# An antibody Fv against ribosomal protein uL29

The target was large ribosomal subunit protein uL29 from Pseudomonadota.

Target sequence: MKASELRGKDAAGLNQELSELLKAQFSLRMQKATQQLQNTSQLKKVRKDIARVQTVLTQKANAK

Starting heavy (HC) and light (LC) chains, each numbered sequentially: VH: QVQLQQPGAELVMPGASVKLSCKASGYTFTGYFMHWVKQRPGEGLEWIGEIFPLSGRKNDNQKFKGKATLTVDKSSSTAYMQLSSLTSEDSAVYYCARADNDDYEIISMVYWGQGTSVTVSS VL: DIQMTQSPSSLSASLGGKVTITCKASQDISKELAWYQHKPGKGPRLLIHYSSKLQPGIPSRFSGSGSGRDYSFSISNLEPVDIATYYCLQVHGDDTFGAGTKLELK

Computed backbone of the complex, before any changes:
């Protein structure tokens, strides 16, 4: 998910994206803990997407 | 103007701990992963781990579990790495490096500090 | 843990020439690979990300290609400023550097 697309969303839309990403992260962590996760790159991608959404939220807050 | 400022050198005793600093400027510190990288004399680069300053969440290279501890101080925009139980194997240059989060591709370590040379004297 | 096998470990080449460095990953890394230049006394410099995407300000004589497990990096029209050690870095999983390639001029 590109940062430019995220910057087009308002704070409510960004928090919705963040909620969905946190839910996906929890699921992937559970799969890893039960040795059912075959490709750990999915955890990294979700981790980076969460960070990207949080960065855009911070940038919007600082632009005021 | 992204800058990562590291002390040039540290001389430490075997068995002690040292806390290396990386002071960031020119960007919103909390918004980007900070990485740490080790290079022993005459050897290649080795990734130690990463920390996201906003949340304090870390991912560490398993090899450095128990050796390196990553932290941040958000109020001073400074990342830290503590090295514990120092031995001669820990003598190296240690770099901090900032990732980029602006592209949907994963872009690791774009901006680098100059490195801190750690010497563990016997 | 994803291992990177970088070849060769060292190179000697002439000014104006071309060199090619390879990295092979232990698994498919979906082009999630970067190339770095490292000179003594400085922090590493990012040249290429996502296998082939040149960083801003990097001369076009640097290039990268590859997919799956097999990746290549080339420098054409070699200049004295290109004397350095070069590293690949996979970023598909927890970051792993190749062992490095030391480039010297004849």
């Amino acid at each position: 998910m590109k940062a430019s697309e995220l910057r087009g969303k308002d704070a409510a839309g960004l928090n919705q994206e963040l909620s969905e990403l946190l839910k996906a992260q929890f699921s992937l962590r559970m799969q890893k803990a039960t040795q059912q996760l075959q490709n750990t790159s999915q955890l990294k991608k979700v981790r980076k997407d969460i960070a990207r959404v949080q960065t855009v939220l911070t940038q919007k807050a600082n632009a005021k | 103007q992204v800058q990562l400022q590291q002390p040039g050198a540290e001389l430490v005793m075997p068995g002690a701990s040292v806390k290396l600093s990386c002071k960031a400027s020119g960007y919103t510190f909390t918004g980007y992963f900070m990485h740490w990288v080790k290079q022993r004399p005459g050897e290649g680069l080795e990734w130690i781990g990463e920390i996201f300053p906003l949340s304090g969440r870390k991912n560490d290279n398993q090899k450095f579990k128990g050796k390196a501890t990553l932290t941040v101080d958000k109020s001073s925009s400074t990342a830290y790495m503590q090295l514990s139980s120092l031995t001669s194997e820990d003598s190296a240059v240690y770099y901090c490096a900032r990732a980029d989060n602006d592209d949907y591709e994963i872009i690791s370590m774009v901006y680098w500090g100059q490195g801190t040379s750690v010497t563990v004297s016997s | 843990d994803i291992q990177m096998t970088q070849s060769p470990s060292s190179l000697s080449a002439s000014l104006g020439g071309k060199v090619t460095i390879t990295c092979k990953a232990s698994q498919d890394i979906s082009k999630e690979l970067a190339w770095y230049q490292h000179k003594p006394g400085k922090g590493p410099r990012l040249l290429i990300h996502y296998s082939s995407k040149l960083q801003p300000g990097i001369p076009s004589r640097f290039s990268g290609s590859g997919s799956g497990r097999d990746y290549s990096f080339s420098i054409s029209n070699l200049e004295p400023v290109d004397i350095a050690t070069y590293y690949c870095l996979q970023v598909h999983g927890d970051d792993t550097f190749g062992a490095g390639t030391k480039l010297e001029l004849k």

Every structure and binding effect described here was computed, not measured.

## The CDR3 loops and HC CDR2

Round 1 put arginine in place of HC Tyr104, tryptophan in place of LC Asp94 and glutamate in place of LC Asp95. Predicted binding was sharply reduced. Tyr104 had packed against target Met1 and Lys2, and Asp95 had paired with target Lys44. The variant could not be placed reliably, leaving the cause uncertain.

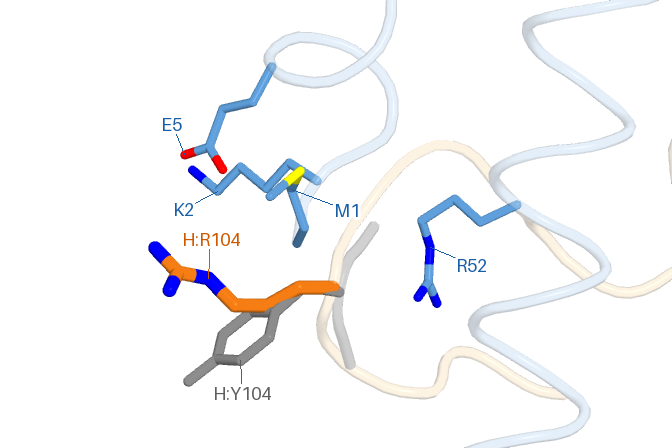
Arginine in place of HC Tyr104 near target Met1, Lys2, Glu5 and Arg52, with the old side chain gray, the new orange and the target blue. Only one of the repeated predictions is pictured each time, with dashes for its possible hydrogen bonds; the text follows the consensus of the predictions, so the two can differ.

Round 2 returned to the start, with glutamate in place of HC Asn59, leucine in place of HC Asp103 and histidine in place of HC Tyr104. It was far inferior by the score. Glu59 gained a salt bridge to target Arg47, but position 103 lost its backbone hydrogen bond to target Arg52, and both new CDR3 residues only grazed target Lys2.

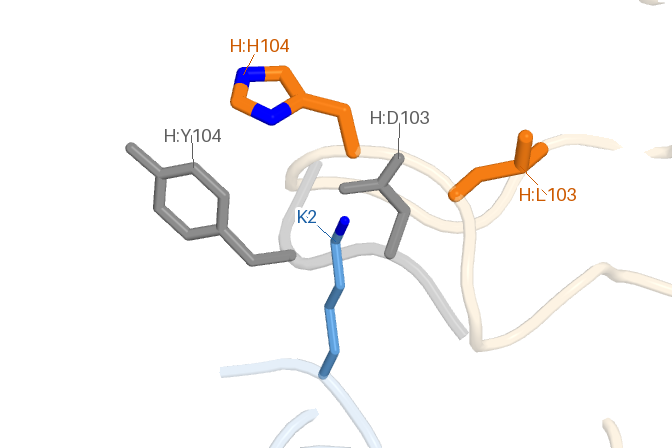
Histidine in place of HC Tyr104 and leucine in place of HC Asp103, near target Lys2.

Round 3 introduced methionine in place of HC Arg57 and glutamate in place of HC Asp102, and predicted binding improved. Arg57 had sat near the like-charged target Arg29, whereas Met57 packed against target Arg47, plausibly relieving repulsion. Glu102 kept the salt bridge to target Arg7 and added a backbone hydrogen bond with target Ala3. Both substitutions were carried forward.

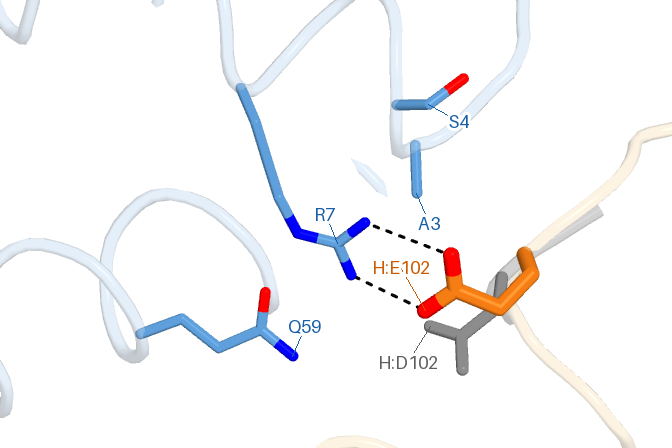
Glutamate in place of HC Asp102, with target Ala3, Ser4, Arg7 and Gln59.

With isoleucine in place of HC Asn59 and serine in place of LC His92, round 4 was much less likely to bind, by the model, than the best design so far. The original residues had rested against target Arg47 and Ser41, respectively. No dependable pose showed what replaced those contacts.

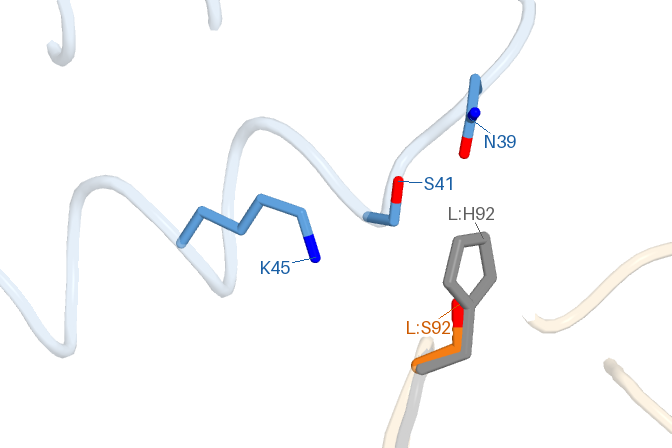
Serine in place of LC His92, overlaid on the earlier pose near target Asn39, Ser41 and Lys45.

## The HC loops along the target's C-terminal helix

Valine in place of HC Phe52 and leucine in place of HC Ile107, in round 5, were predicted to diminish binding greatly. Phe52 had covered target Ala51 and Gln54, while Ile107 made only glancing contacts. Valine may have been too small to substitute for the ring, though the pose was too uncertain to tell.

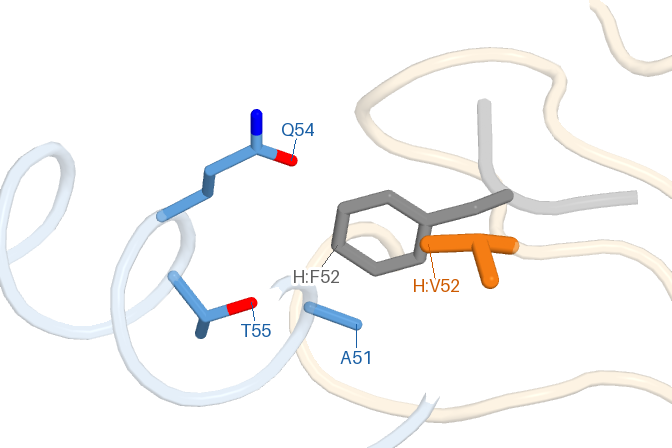
Valine in place of HC Phe52, beside target Ala51, Gln54 and Thr55.

Round 6 combined arginine in place of HC Gly31, tyrosine in place of HC Phe33 and phenylalanine in place of HC Ile107. These were expected to hurt badly. All three larger residues contacted the target, but the binder shifted, separating HC Glu50 from target Lys48 and HC Met57 from target Arg47. The added bulk may have displaced it.

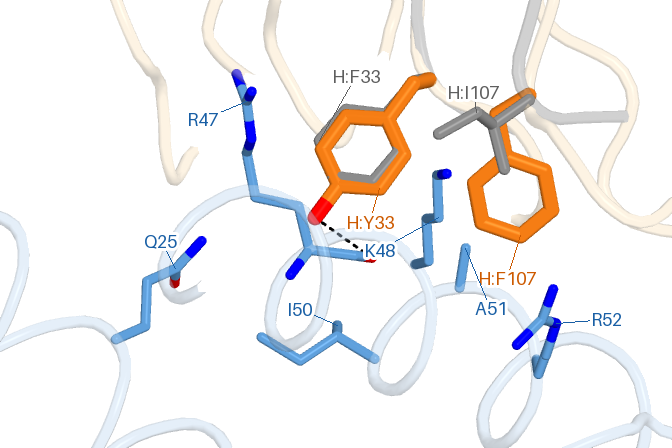
Tyrosine in place of HC Phe33 and phenylalanine in place of HC Ile107, near target Arg47, Lys48, Ala51 and Arg52.

In round 7, proline in place of HC Gly31 and serine in place of HC Asp103 reduced predicted binding. Pro31 kept the backbone hydrogen bond to target Thr55 and added packing there and on target Thr58. However, Ser103 gave up packing on target Lys2, along with a negative charge that probably suited this basic surface.

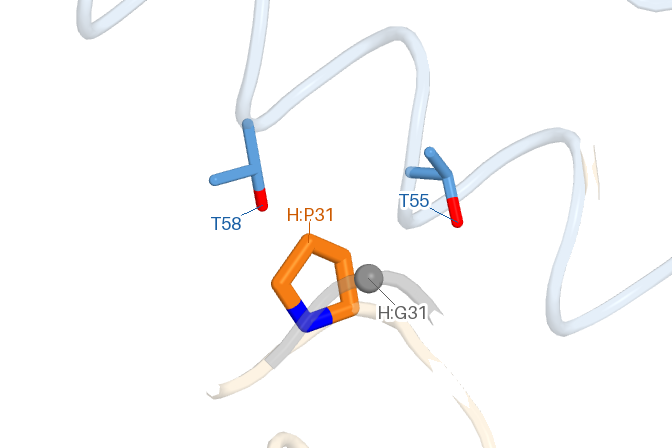
Proline in place of HC Gly31, with target Thr55 and Thr58.

Round 8 placed asparagine in place of HC Tyr104 and serine in place of LC Gly93, a pair predicted to boost binding. Ser93 retained the backbone hydrogen bond to target Lys44 and added a hydrogen bond to target Thr40. Asn104 gave up packing on target Lys2, but HC Asn101 gained hydrogen bonds to target Arg52 and the Lys48 backbone, perhaps because the loop could settle closer. This became the best design so far.

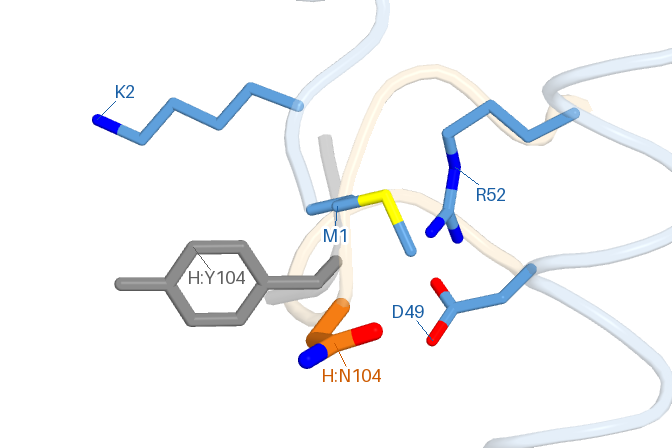
Asparagine in place of HC Tyr104, near target Met1, Lys2, Asp49 and Arg52.

## HC CDR3 and its flanking loops

Round 9, with valine in place of HC Asn101 and glutamate in place of HC Asn104, was inferior by the score. Glu104 formed a salt bridge with target Lys2. Valine, lacking a polar side chain, kept only the backbone hydrogen bond to target Arg52, a loss that may have outweighed the gain.

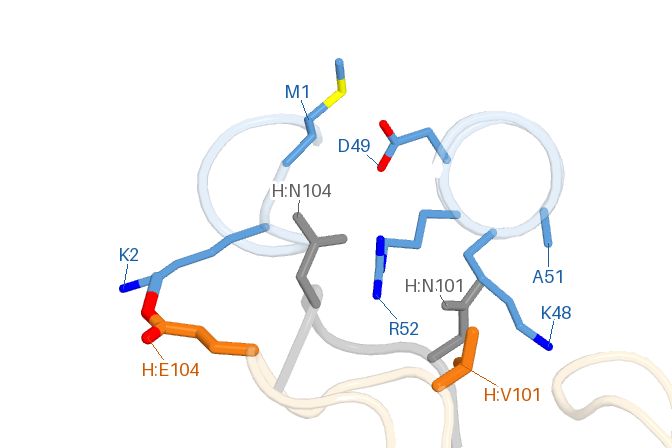
Valine in place of HC Asn101 and glutamate in place of HC Asn104, near target Lys2, Lys48 and Arg52.

Round 10 tried glutamate in place of HC Asn104, lysine in place of HC Glu105 and glycine in place of HC Ile107. Predicted binding fell steeply. None made a lasting contact, and HC Asn101 lost its hydrogen bonds to target Lys48 and Arg52. Residues that scarcely met the target may still have shaped the loop.

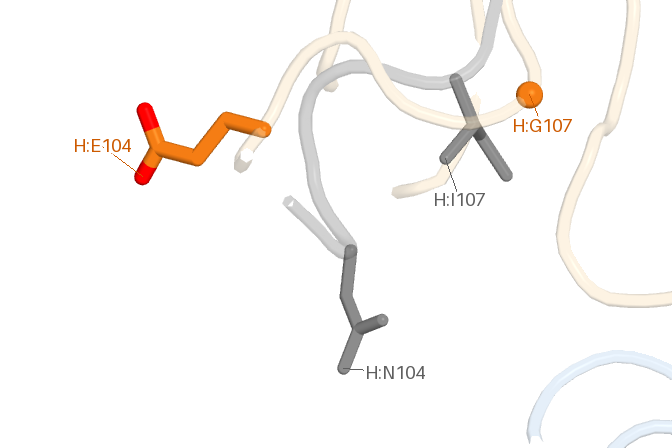
Glutamate in place of HC Asn104 and glycine in place of HC Ile107, with no target residue close enough to draw.

Asparagine in place of HC Phe52 and glutamate in place of HC Asp103 made round 11 less likely to bind, by the model. Asn52 hydrogen-bonded to target Gln54 but left Ala51, and Glu103 lost its hold on target Lys2 and Arg52. The binder moved, pulling HC Phe33 off target Arg47 and Lys48.

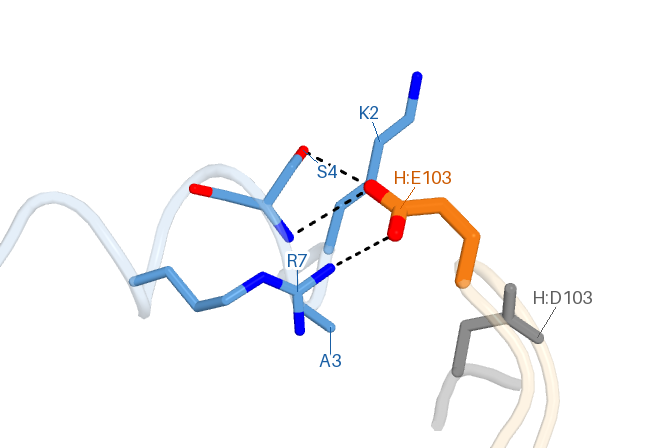
Glutamate in place of HC Asp103, with target Lys2, Ala3, Ser4 and Arg7.

Round 12 paired glutamate in place of HC Asn104 with histidine in place of LC Glu32, leaving predicted binding essentially unchanged. Glu104 bridged to target Lys45, which Glu32 had brushed and His32 did not hold. This hinted that Glu104 was not the main liability in rounds 9 and 10. The round 8 design was retained.

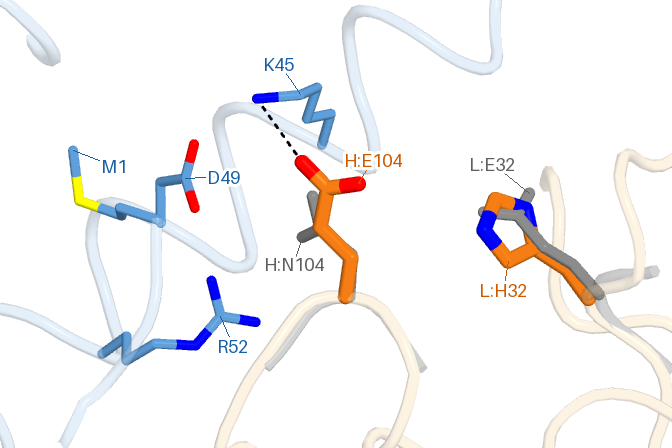
Glutamate in place of HC Asn104 and histidine in place of LC Glu32, near target Met1, Lys45, Asp49 and Arg52.

In round 13, leucine in place of HC Phe52 and lysine in place of LC Glu32 were expected to hurt considerably. Leu52 still packed on target Ala51 but no longer on Gln54. Lys32 found no steady partner, and its charge may have been unwelcome near target Lys45.

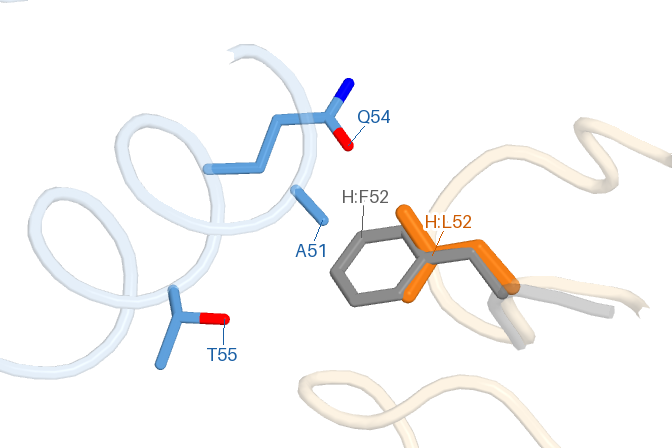
Leucine in place of HC Phe52, beside target Ala51, Gln54 and Thr55.

## The loops around target Arg47, Lys48 and Arg52

Round 14 brought tryptophan in place of HC His35 and glutamate in place of HC Asp103, and was far inferior by the score. Glu103 traded target Lys2 and Arg52 for a salt bridge to Arg7. Trp35 lost histidine's slight contact with target Lys48, from which HC Phe33, Glu50 and Asn101 also disengaged, possibly through crowding.

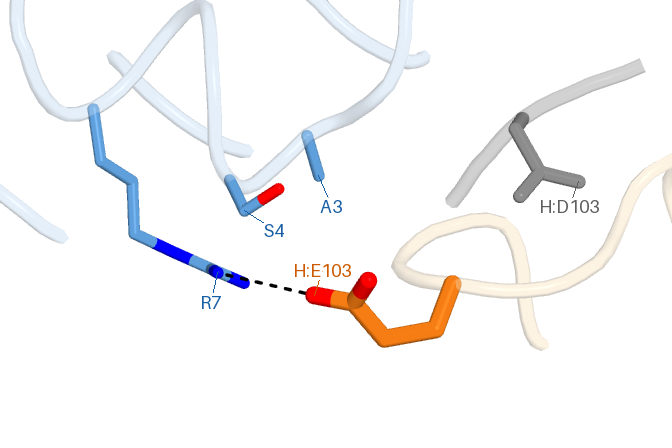
Glutamate in place of HC Asp103, near target Ala3, Ser4 and Arg7.

Round 15 used tyrosine in place of HC Ser55, aspartate in place of HC Met57 and tyrosine in place of HC Asp103. Predicted binding was greatly reduced. Tyr55 engaged target Ile50 and Gln54, and Asp57 exchanged methionine's packing for salt bridges to target Arg29 and Arg47. Yet Tyr103 lost the bond to target Arg52, and the shifted binder shed several contacts with target Lys48.

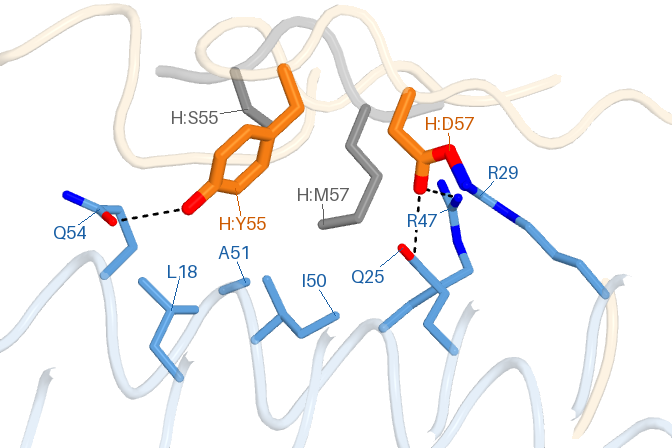
Aspartate in place of HC Met57 and tyrosine in place of HC Ser55, near target Gln25, Arg29, Arg47, Ile50 and Gln54.

Round 16 combined glutamate in place of HC Gly31, leucine in place of HC Glu102 and aspartate in place of LC Val91. Predicted binding improved, and all three were kept. Glu31 exchanged a backbone hydrogen bond to target Thr55 for packing there and a hydrogen bond to target Gln59. As the pose shifted, Leu102 packed on target Ala51 and Arg52, while HC Asp103 took over the salt bridge to target Arg7. Asp91 preserved the backbone hydrogen bond to target Lys44, and its charge plausibly suited that neighborhood.

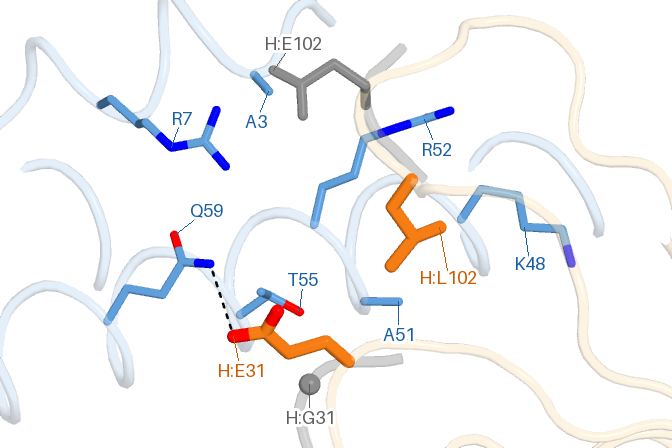
Leucine in place of HC Glu102 and glutamate in place of HC Gly31, near target Arg7, Ala51, Arg52, Thr55 and Gln59.

## The interface as a whole

The round 16 design, which also carried the substitutions of rounds 3 and 8, was the best overall. It had a confidently modelled interface and was far superior to the start by the score.

Its sequences: VH: QVQLQQPGAELVMPGASVKLSCKASGYTFTEYFMHWVKQRPGEGLEWIGEIFPLSGMKNDNQKFKGKATLTVDKSSSTAYMQLSSLTSEDSAVYYCARADNLDNEIISMVYWGQGTSVTVSS VL: DIQMTQSPSSLSASLGGKVTITCKASQDISKELAWYQHKPGKGPRLLIHYSSKLQPGIPSRFSGSGSGRDYSFSISNLEPVDIATYYCLQDHSDDTFGAGTKLELK

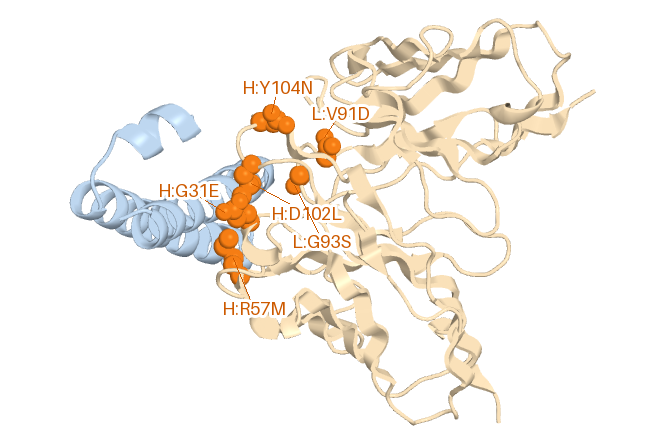
The final complex, with the target pale blue, the binder pale orange and side chains differing from the start as orange spheres.

Substitutions always came in groups, so individual preferences remain inferences. The predictions favored acidic partners for the target's basic residues: HC Glu50 and LC Asp94 for Arg47, LC Asp95 for Lys44, and HC Asp103 for Arg7. They favored nonpolar packing around target Ala51 from HC Phe33, Phe52, Met57 and Leu102. At the edges, polar HC Glu31, HC Ser55 and LC Ser93 reached target Gln59, Gln54 and Thr40, respectively.

The predictions argued against added positive charge and against extra bulk near target Lys48. Every variant that replaced HC Phe52, Asn59, Asp103 or Ile107 fared worse, and a new salt bridge was no guarantee of better predicted binding when neighboring contacts were lost.